Binder design against an ankyrin repeat domain-containing protein

The target is an ankyrin repeat domain-containing protein from Pseudomonadota.

Target sequence: MQNLTKEQTLIEAIKQGDFYNVLDLVSQGVDLNFHDENLDTVFSIAAHYGQIKILEYLAANMKKNTHRHIDLSSNH

Starting minibinder sequence: SSSLLRAIKKQRYIDQLKALAARAKGGGNSEEIYAEAREVLKEALEAAGFEEKEAEKIAKEGIERNSKQISVEELLEAIESLVRTLLA

Structure prediction before any mutation:
Amino acid sequence: MQNLTKEQTLIEAIKQGDFYNVLDLVSQGVDLNFHDENLDTVFSIAAHYGQIKILEYLAANMKKNTHRHIDLSSNH
Amino acid sequence: SSSLLRAIKKQRYIDQLKALAARAKGGGNSEEIYAEAREVLKEALEAAGFEEKEAEKIAKEGIERNSKQISVEELLEAIESLVRTLLA
Repeated sequence: MQNLTKEQTLIEAIKQGDFYNVLDLVSQGVDLNFHDENLDTVFSIAAHYGQIKILEYLAANMKKNTHRHIDLSSNH
Repeated sequence: SSSLLRAIKKQRYIDQLKALAARAKGGGNSEEIYAEAREVLKEALEAAGFEEKEAEKIAKEGIERNSKQISVEELLEAIESLVRTLLA
């Protein structure tokens, strides 16, 4: 029996465009902040597989601090 | 003030995407349209707080993959929706 982590399951759901499985996994609290050896994020994986609606959902659902090396985020 | 700046940038990106959609409808060169859309999306991602290298990767790969799967007009519509979400 193959045991996938929730992160691995999320990646597969993104690749397949399985929007409802993505929603379900996010509701279970899956970690959205992982990076693989290529520094891929859930956002770049979604983009790579053409899943713009999943990308939009992930962006809307995730509260990202805007401190990923962007000077304009320090305006407030 | 950062909220106002974000709103101004959001509207500018949306206007640019609408102009690209009009060019697509008028038979404009798809490769040129994709290149301009990629820059708009990259800038919107950076404005939303993504690192430049990640924003560039997302924009390049997202447009490249989707250009093979949906029409130019459908892609521009999806990008506009994403920009509105990113900079809401």

All structures and binding outcomes here come from computed predictions, not from measurements.

What does p.Glu61Leu do in helix 3 of the starting binder, our first template? The variant is predicted to bind much more weakly. Glu61 lies against the target's His48 and hydrogen-bonds to it, whereas the variant has no reliable docked position. Leucine cannot make that bond, which this template may depend on.

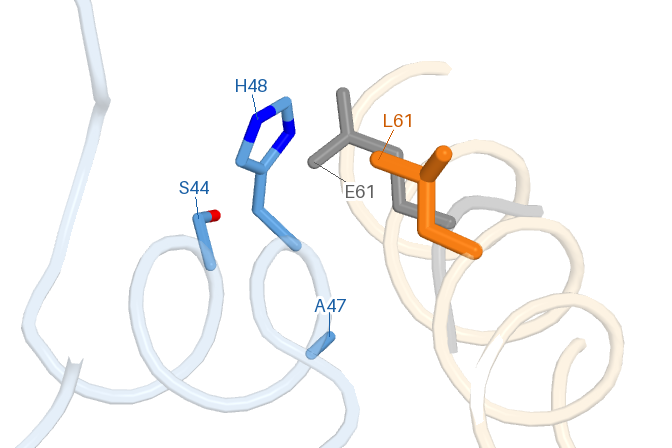
The binder's p.Glu61Leu (old side chain gray, new orange) is shown with target residues Ser44, Ala47 and His48 (blue). In every panel, a dashed line is a polar contact in that particular model; the text follows the consensus of the predictions, so the two can differ.

How does p.Leu82Tyr fare in helix 4? Predicted binding is far weaker. The binder's Leu82 rests on target Leu55 and Glu56, and with tyrosine no convincing complex forms. The larger, rigid ring may not fit that space.

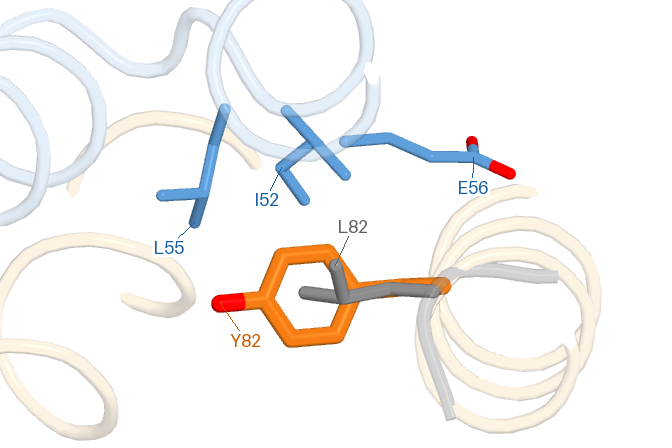
Here p.Leu82Tyr is overlaid on the template's pose, beside target Ile52, Leu55 and Glu56.

What follows from combining p.Ala47Ser, p.Glu51Arg, p.Thr85Ser and p.Leu86Met? The predicted effect is strongly negative, and the binding position becomes uncertain. Of these binder residues, only Thr85 in helix 4 is well engaged, hydrogen-bonding to target Glu56 and packing against Glu56 and Ala60. Serine keeps the hydroxyl but lacks the methyl group, a possible cost that cannot be separated from the other replacements.

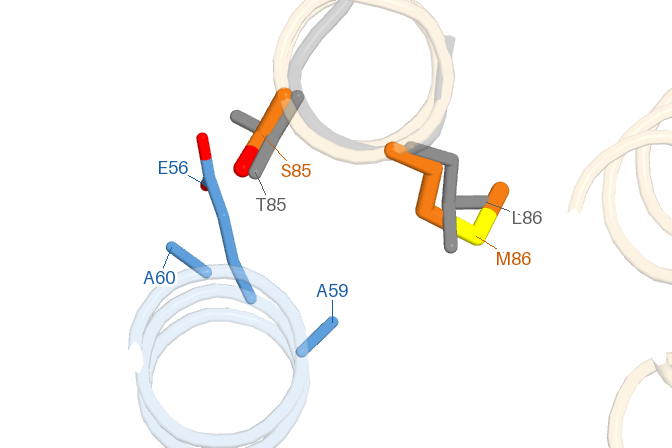
The replacements p.Thr85Ser and p.Leu86Met are overlaid on the template's pose, near target Glu56, Ala59 and Ala60.

What about p.Ala78Gln, in helix 4? This variant is predicted to bind more tightly and becomes the template. Both alanine and glutamine lie against the target's Ile52, so the contacts give no clear reason, although the longer side chain may cover that greasy residue better.

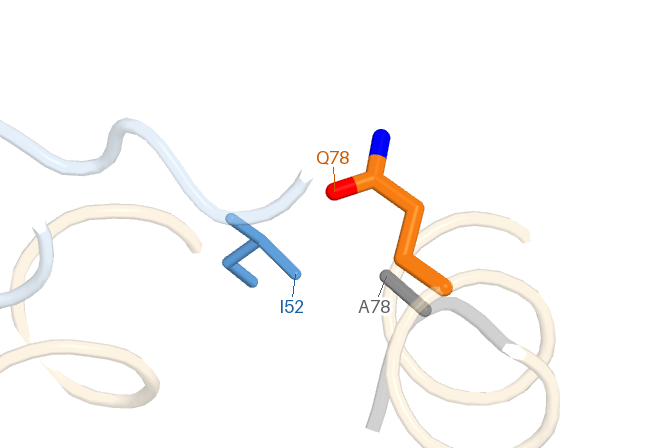
The binder's p.Ala78Gln is shown with target Ile52.

How do p.Arg65Tyr, p.Leu75Glu, p.Gln78Phe and p.Leu86Gln act together? They are expected to hurt badly, leaving no dependable pose. In the template, helix 3's Arg65 hydrogen-bonds to the backbone of target His48 and lies along Tyr49 and Gly50. Tyrosine may be unable to reproduce that bond, but the variant also puts a ring and a charge near target Ile52, so the cause is unresolved.

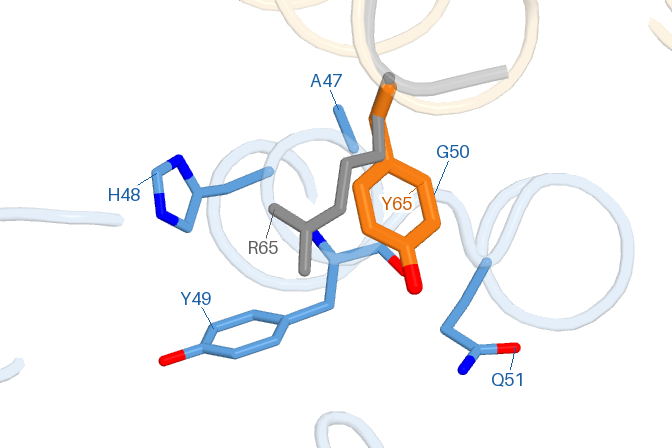
Overlaid on the template's pose, p.Arg65Tyr appears with target Ala47 through Gln51.

What happens when p.Arg65Tyr comes with p.Glu54Tyr and p.Thr85Leu instead? This is expected to be a much weaker binder, again without a settled pose. Each original residue makes a hydrogen bond to the target: Glu54 in helix 3 to Thr41, Arg65 to the His48 backbone and Thr85 to Glu56. Disturbing these together plausibly removes the interactions that align the binder.

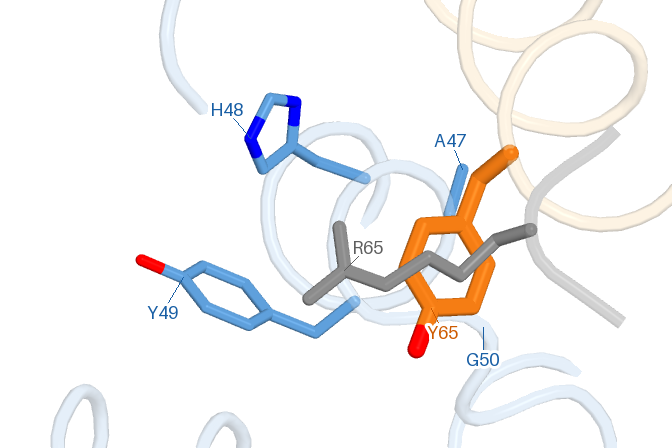
The binder's p.Arg65Tyr is shown with target Ala47 through Gly50.

What is the effect of p.Asn66His, in helix 3? Predicted binding is much weaker, and no position on the target is convincing. Asn66 hydrogen-bonds to the backbone of target Gly50 and fits against Gly50 and Ile52. A histidine ring may be too bulky so close to the target's main chain.

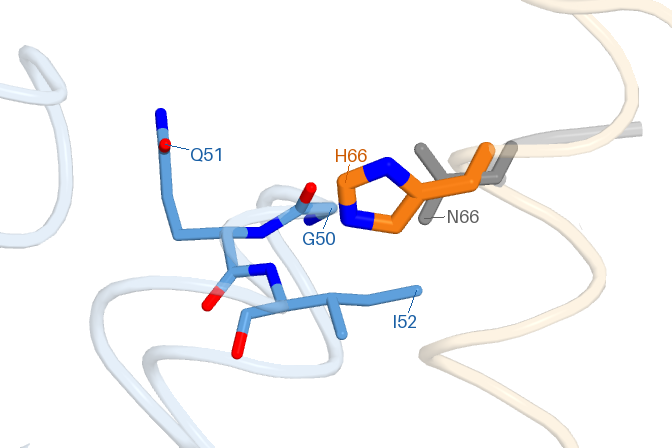
The replacement p.Asn66His is overlaid on the template's pose, with target Gly50, Gln51 and Ile52.

Where do p.Lys57Thr, p.Arg65Leu, p.Leu75Glu and p.Ala88Val lead? The variant is predicted to bind far more weakly and cannot be placed reliably. In helix 3, threonine cannot replace Lys57's salt bridge to target Asp40, nor can leucine supply Arg65's bond to the His48 backbone. These losses seem likelier causes than the marginal positions 75 and 88, though none is tested alone.

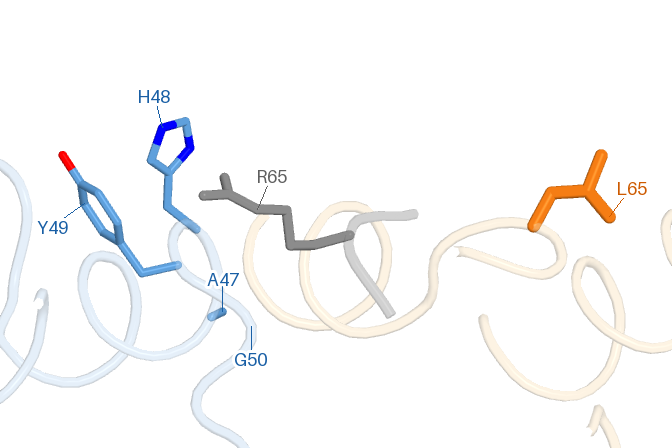
Here p.Arg65Leu is overlaid on the template's pose, beside target Ala47 through Gly50.

What comes of p.Ala19Gly, p.Gly62Ala and p.Asn66Ala? The predicted effect is strongly positive, and this variant becomes the template. In helix 3, Gly62 only grazes the target, whereas Ala62 sits against target Ala47 and makes a backbone-to-backbone hydrogen bond with it. Ala66 gives up asparagine's bond but stays against target Gly50 and Ile52. Nearby, the binder's Glu61 gains contact with Ala47, Arg65 packs against His48, and Gln69 bonds to the Tyr49 backbone. Position 19, in helix 1, makes no lasting contact. The small, helix-favoring alanines may seat helix 3 more closely, but the credit belongs to the set.

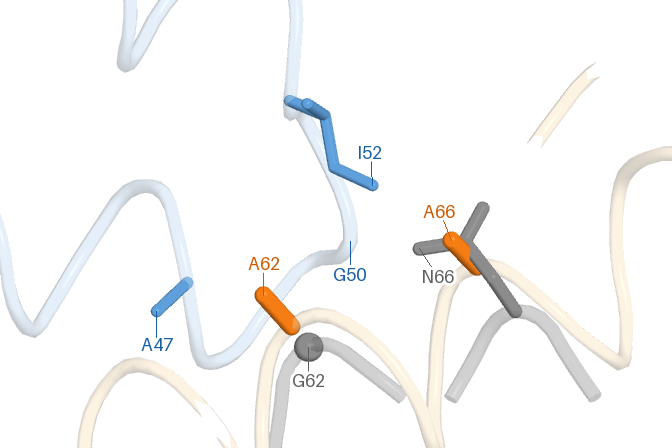
The binder's p.Asn66Ala and p.Gly62Ala are shown with target Ala47, Gly50 and Ile52.

How does the template respond to p.Leu4Asn, p.Gln78Tyr and p.Ala88Gln? Predicted binding is weaker. Gln78 touches target Ile52 and Lys53, while Tyr78 touches Ile52 and Glu56. The binder shifts, and despite gains elsewhere, its Ile58 and Ala62 lose contact with target Ala47. The ring may push it out of place, or Asn4 may unsettle helix 1 away from the interface.

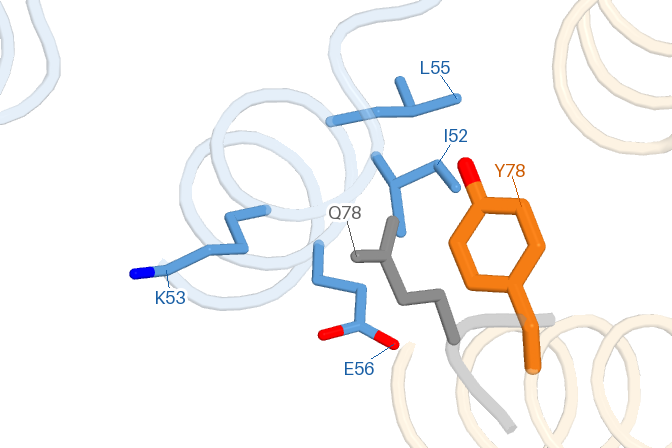
The replacement p.Gln78Tyr appears with target Ile52, Lys53, Leu55 and Glu56.

What does p.Lys9Leu do in helix 1? Predicted binding is essentially unchanged, and the template stays. Neither side chain keeps contact with the target, which probably explains why the loss of charge matters so little.

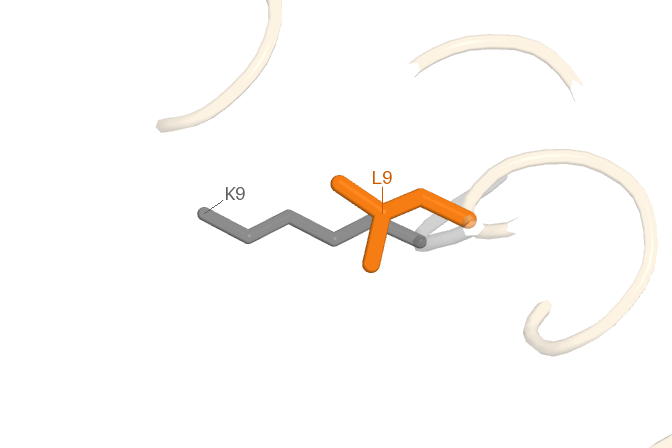
The binder's p.Lys9Leu is shown, with no target residue close enough to draw.

What results from p.Leu4Lys, p.Ala66Thr and p.Leu82Pro? The combination is expected to hurt. Thr66 only brushes target Gly50 and Ile52, where alanine packs, and Pro82 loses leucine's contact with target Leu55. The binder moves, giving up Ala62's bond to target Ala47. Branched threonine may crowd its site, and proline tends to distort helices, so either could contribute, as could the remote Lys4.

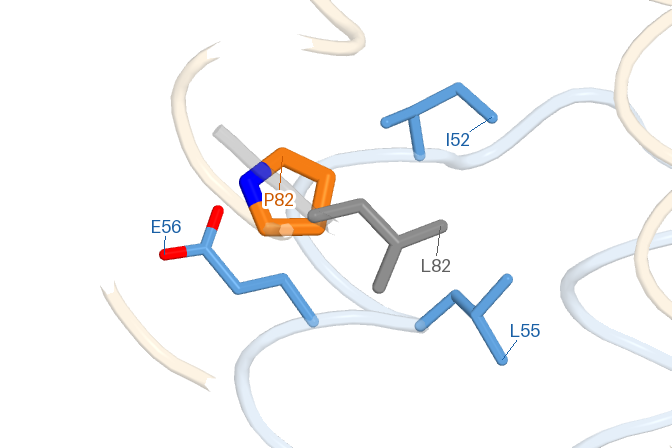
The binder's p.Leu82Pro is shown with target Ile52, Leu55 and Glu56.

And p.Ser3Leu, p.Ala7Met and p.Leu82Ile? This variant is expected to be a far weaker binder. Ile82 still meets target Ile52 and Glu56 but misses Leu55. The pose changes, separating the binder's Ala66 from Gly50, Gln69 from Tyr49 and Gln78 from Lys53. Leucine's shape may matter beyond its greasiness, although the helix 1 replacements could act indirectly through the fold.

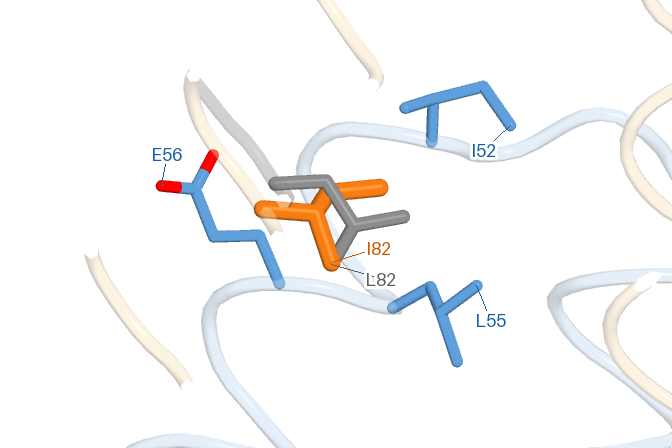
The replacement p.Leu82Ile appears with target Ile52, Leu55 and Glu56.

How do p.Gly49Ala, p.Glu61Gln, p.Arg65Tyr and p.Gln78Ser fare? Their predicted effect is strongly negative. The binder's Gln61 and Tyr65 still touch target His48, but neither hydrogen-bonds to it. Position 61 also loses target Ala47, position 65 loses Gly50, and the short Ser78 no longer reaches Lys53. The binder's loop position 49 makes no lasting contact. The accumulated losses probably explain the drop.

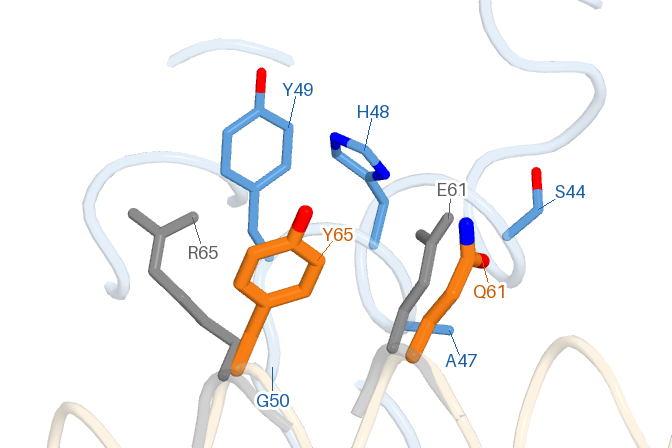
The binder's p.Arg65Tyr and p.Glu61Gln are shown with target Ser44 and Ala47 through Gly50.

What happens with p.Lys53Arg, p.Glu61Leu, p.Arg65Asn and p.Ala88Gln? The variant is predicted to bind more tightly and becomes the template. Leu61 lacks glutamate's hydrogen bond but keeps the packing against target Ala47 and His48. Asn65 retains the bond to the His48 backbone while letting go of Tyr49 and Gly50. The binder's Arg53 and Gln88 contribute little or no contact, and backbone bonds from Ala62 and Thr85 disappear, so the contacts do not explain the gain. Still, p.Glu61Leu alone hurts the starting design badly, which suggests that its effect depends on its neighbors.

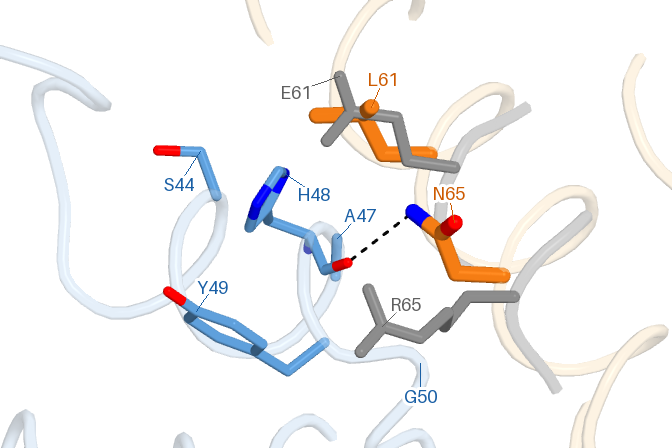
The replacements p.Arg65Asn and p.Glu61Leu appear with target Ser44 and Ala47 through Gly50.

What do p.Ser3Pro, p.Ile14Val and p.Gln69Leu bring? Predicted binding is about the same, so the template is kept. In helix 3, Leu69 trades glutamine's bond to the target's Tyr49 backbone for packing against Gly50, and the binder's Phe50 and Ile79 gain contact with target Leu72 and Ile52, respectively. These changes may offset each other. The helix 1 replacements stay clear of the target.

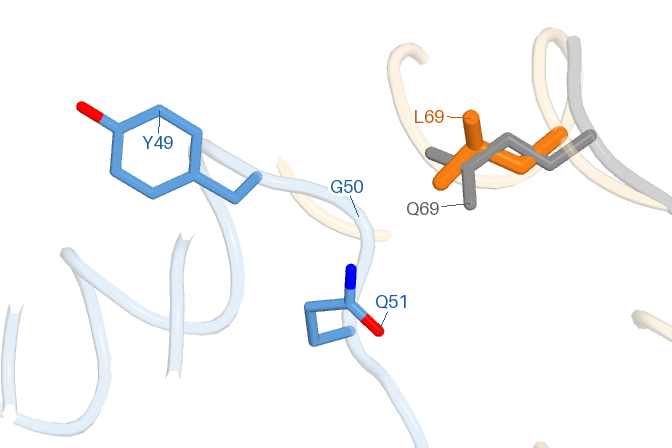
The binder's p.Gln69Leu is shown with target Tyr49, Gly50 and Gln51.

The best design carries p.Ala19Gly, p.Lys53Arg, p.Glu61Leu, p.Gly62Ala, p.Arg65Asn, p.Asn66Ala, p.Ala78Gln and p.Ala88Gln. It is predicted to bind far more tightly than the start, with a confidently modelled interface.

Final sequence: SSSLLRAIKKQRYIDQLKGLAARAKGGGNSEEIYAEAREVLKEALEAAGFEEREAEKIAKLAIENASKQISVEELLEQIESLVRTLLQ

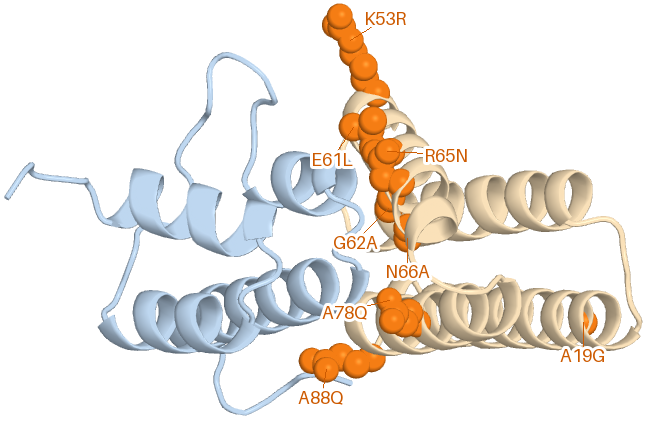
The final complex shows the target in pale blue and the binder in pale orange, with side chains that differ from the start as orange spheres.

For this target, the predictions favor an interface carried by binder helices 3 and 4. They favor alanines at binder positions 62 and 66, against target Ala47, Gly50 and Ile52, and a side chain at 65 that can hydrogen-bond to the His48 backbone. Position 61 should cover target Ala47 and His48, with leucine succeeding only alongside other replacements. In helix 4, they favor glutamine at 78 over target Ile52 and leucine at 82 reaching Leu55.

The best design also retains the binder's nonpolar Phe50 and Ile58 on target Phe43, Glu54 bonded to Thr41, Lys57 paired with Asp40, and Ser81 and Thr85 bonded to Glu56, though none is tested alone. The predictions argue most directly against histidine at binder position 66 and tyrosine at 82. With less certainty, because other replacements accompany them, they also disfavor rings at 65 and 78, threonine at 66, and proline or isoleucine at 82.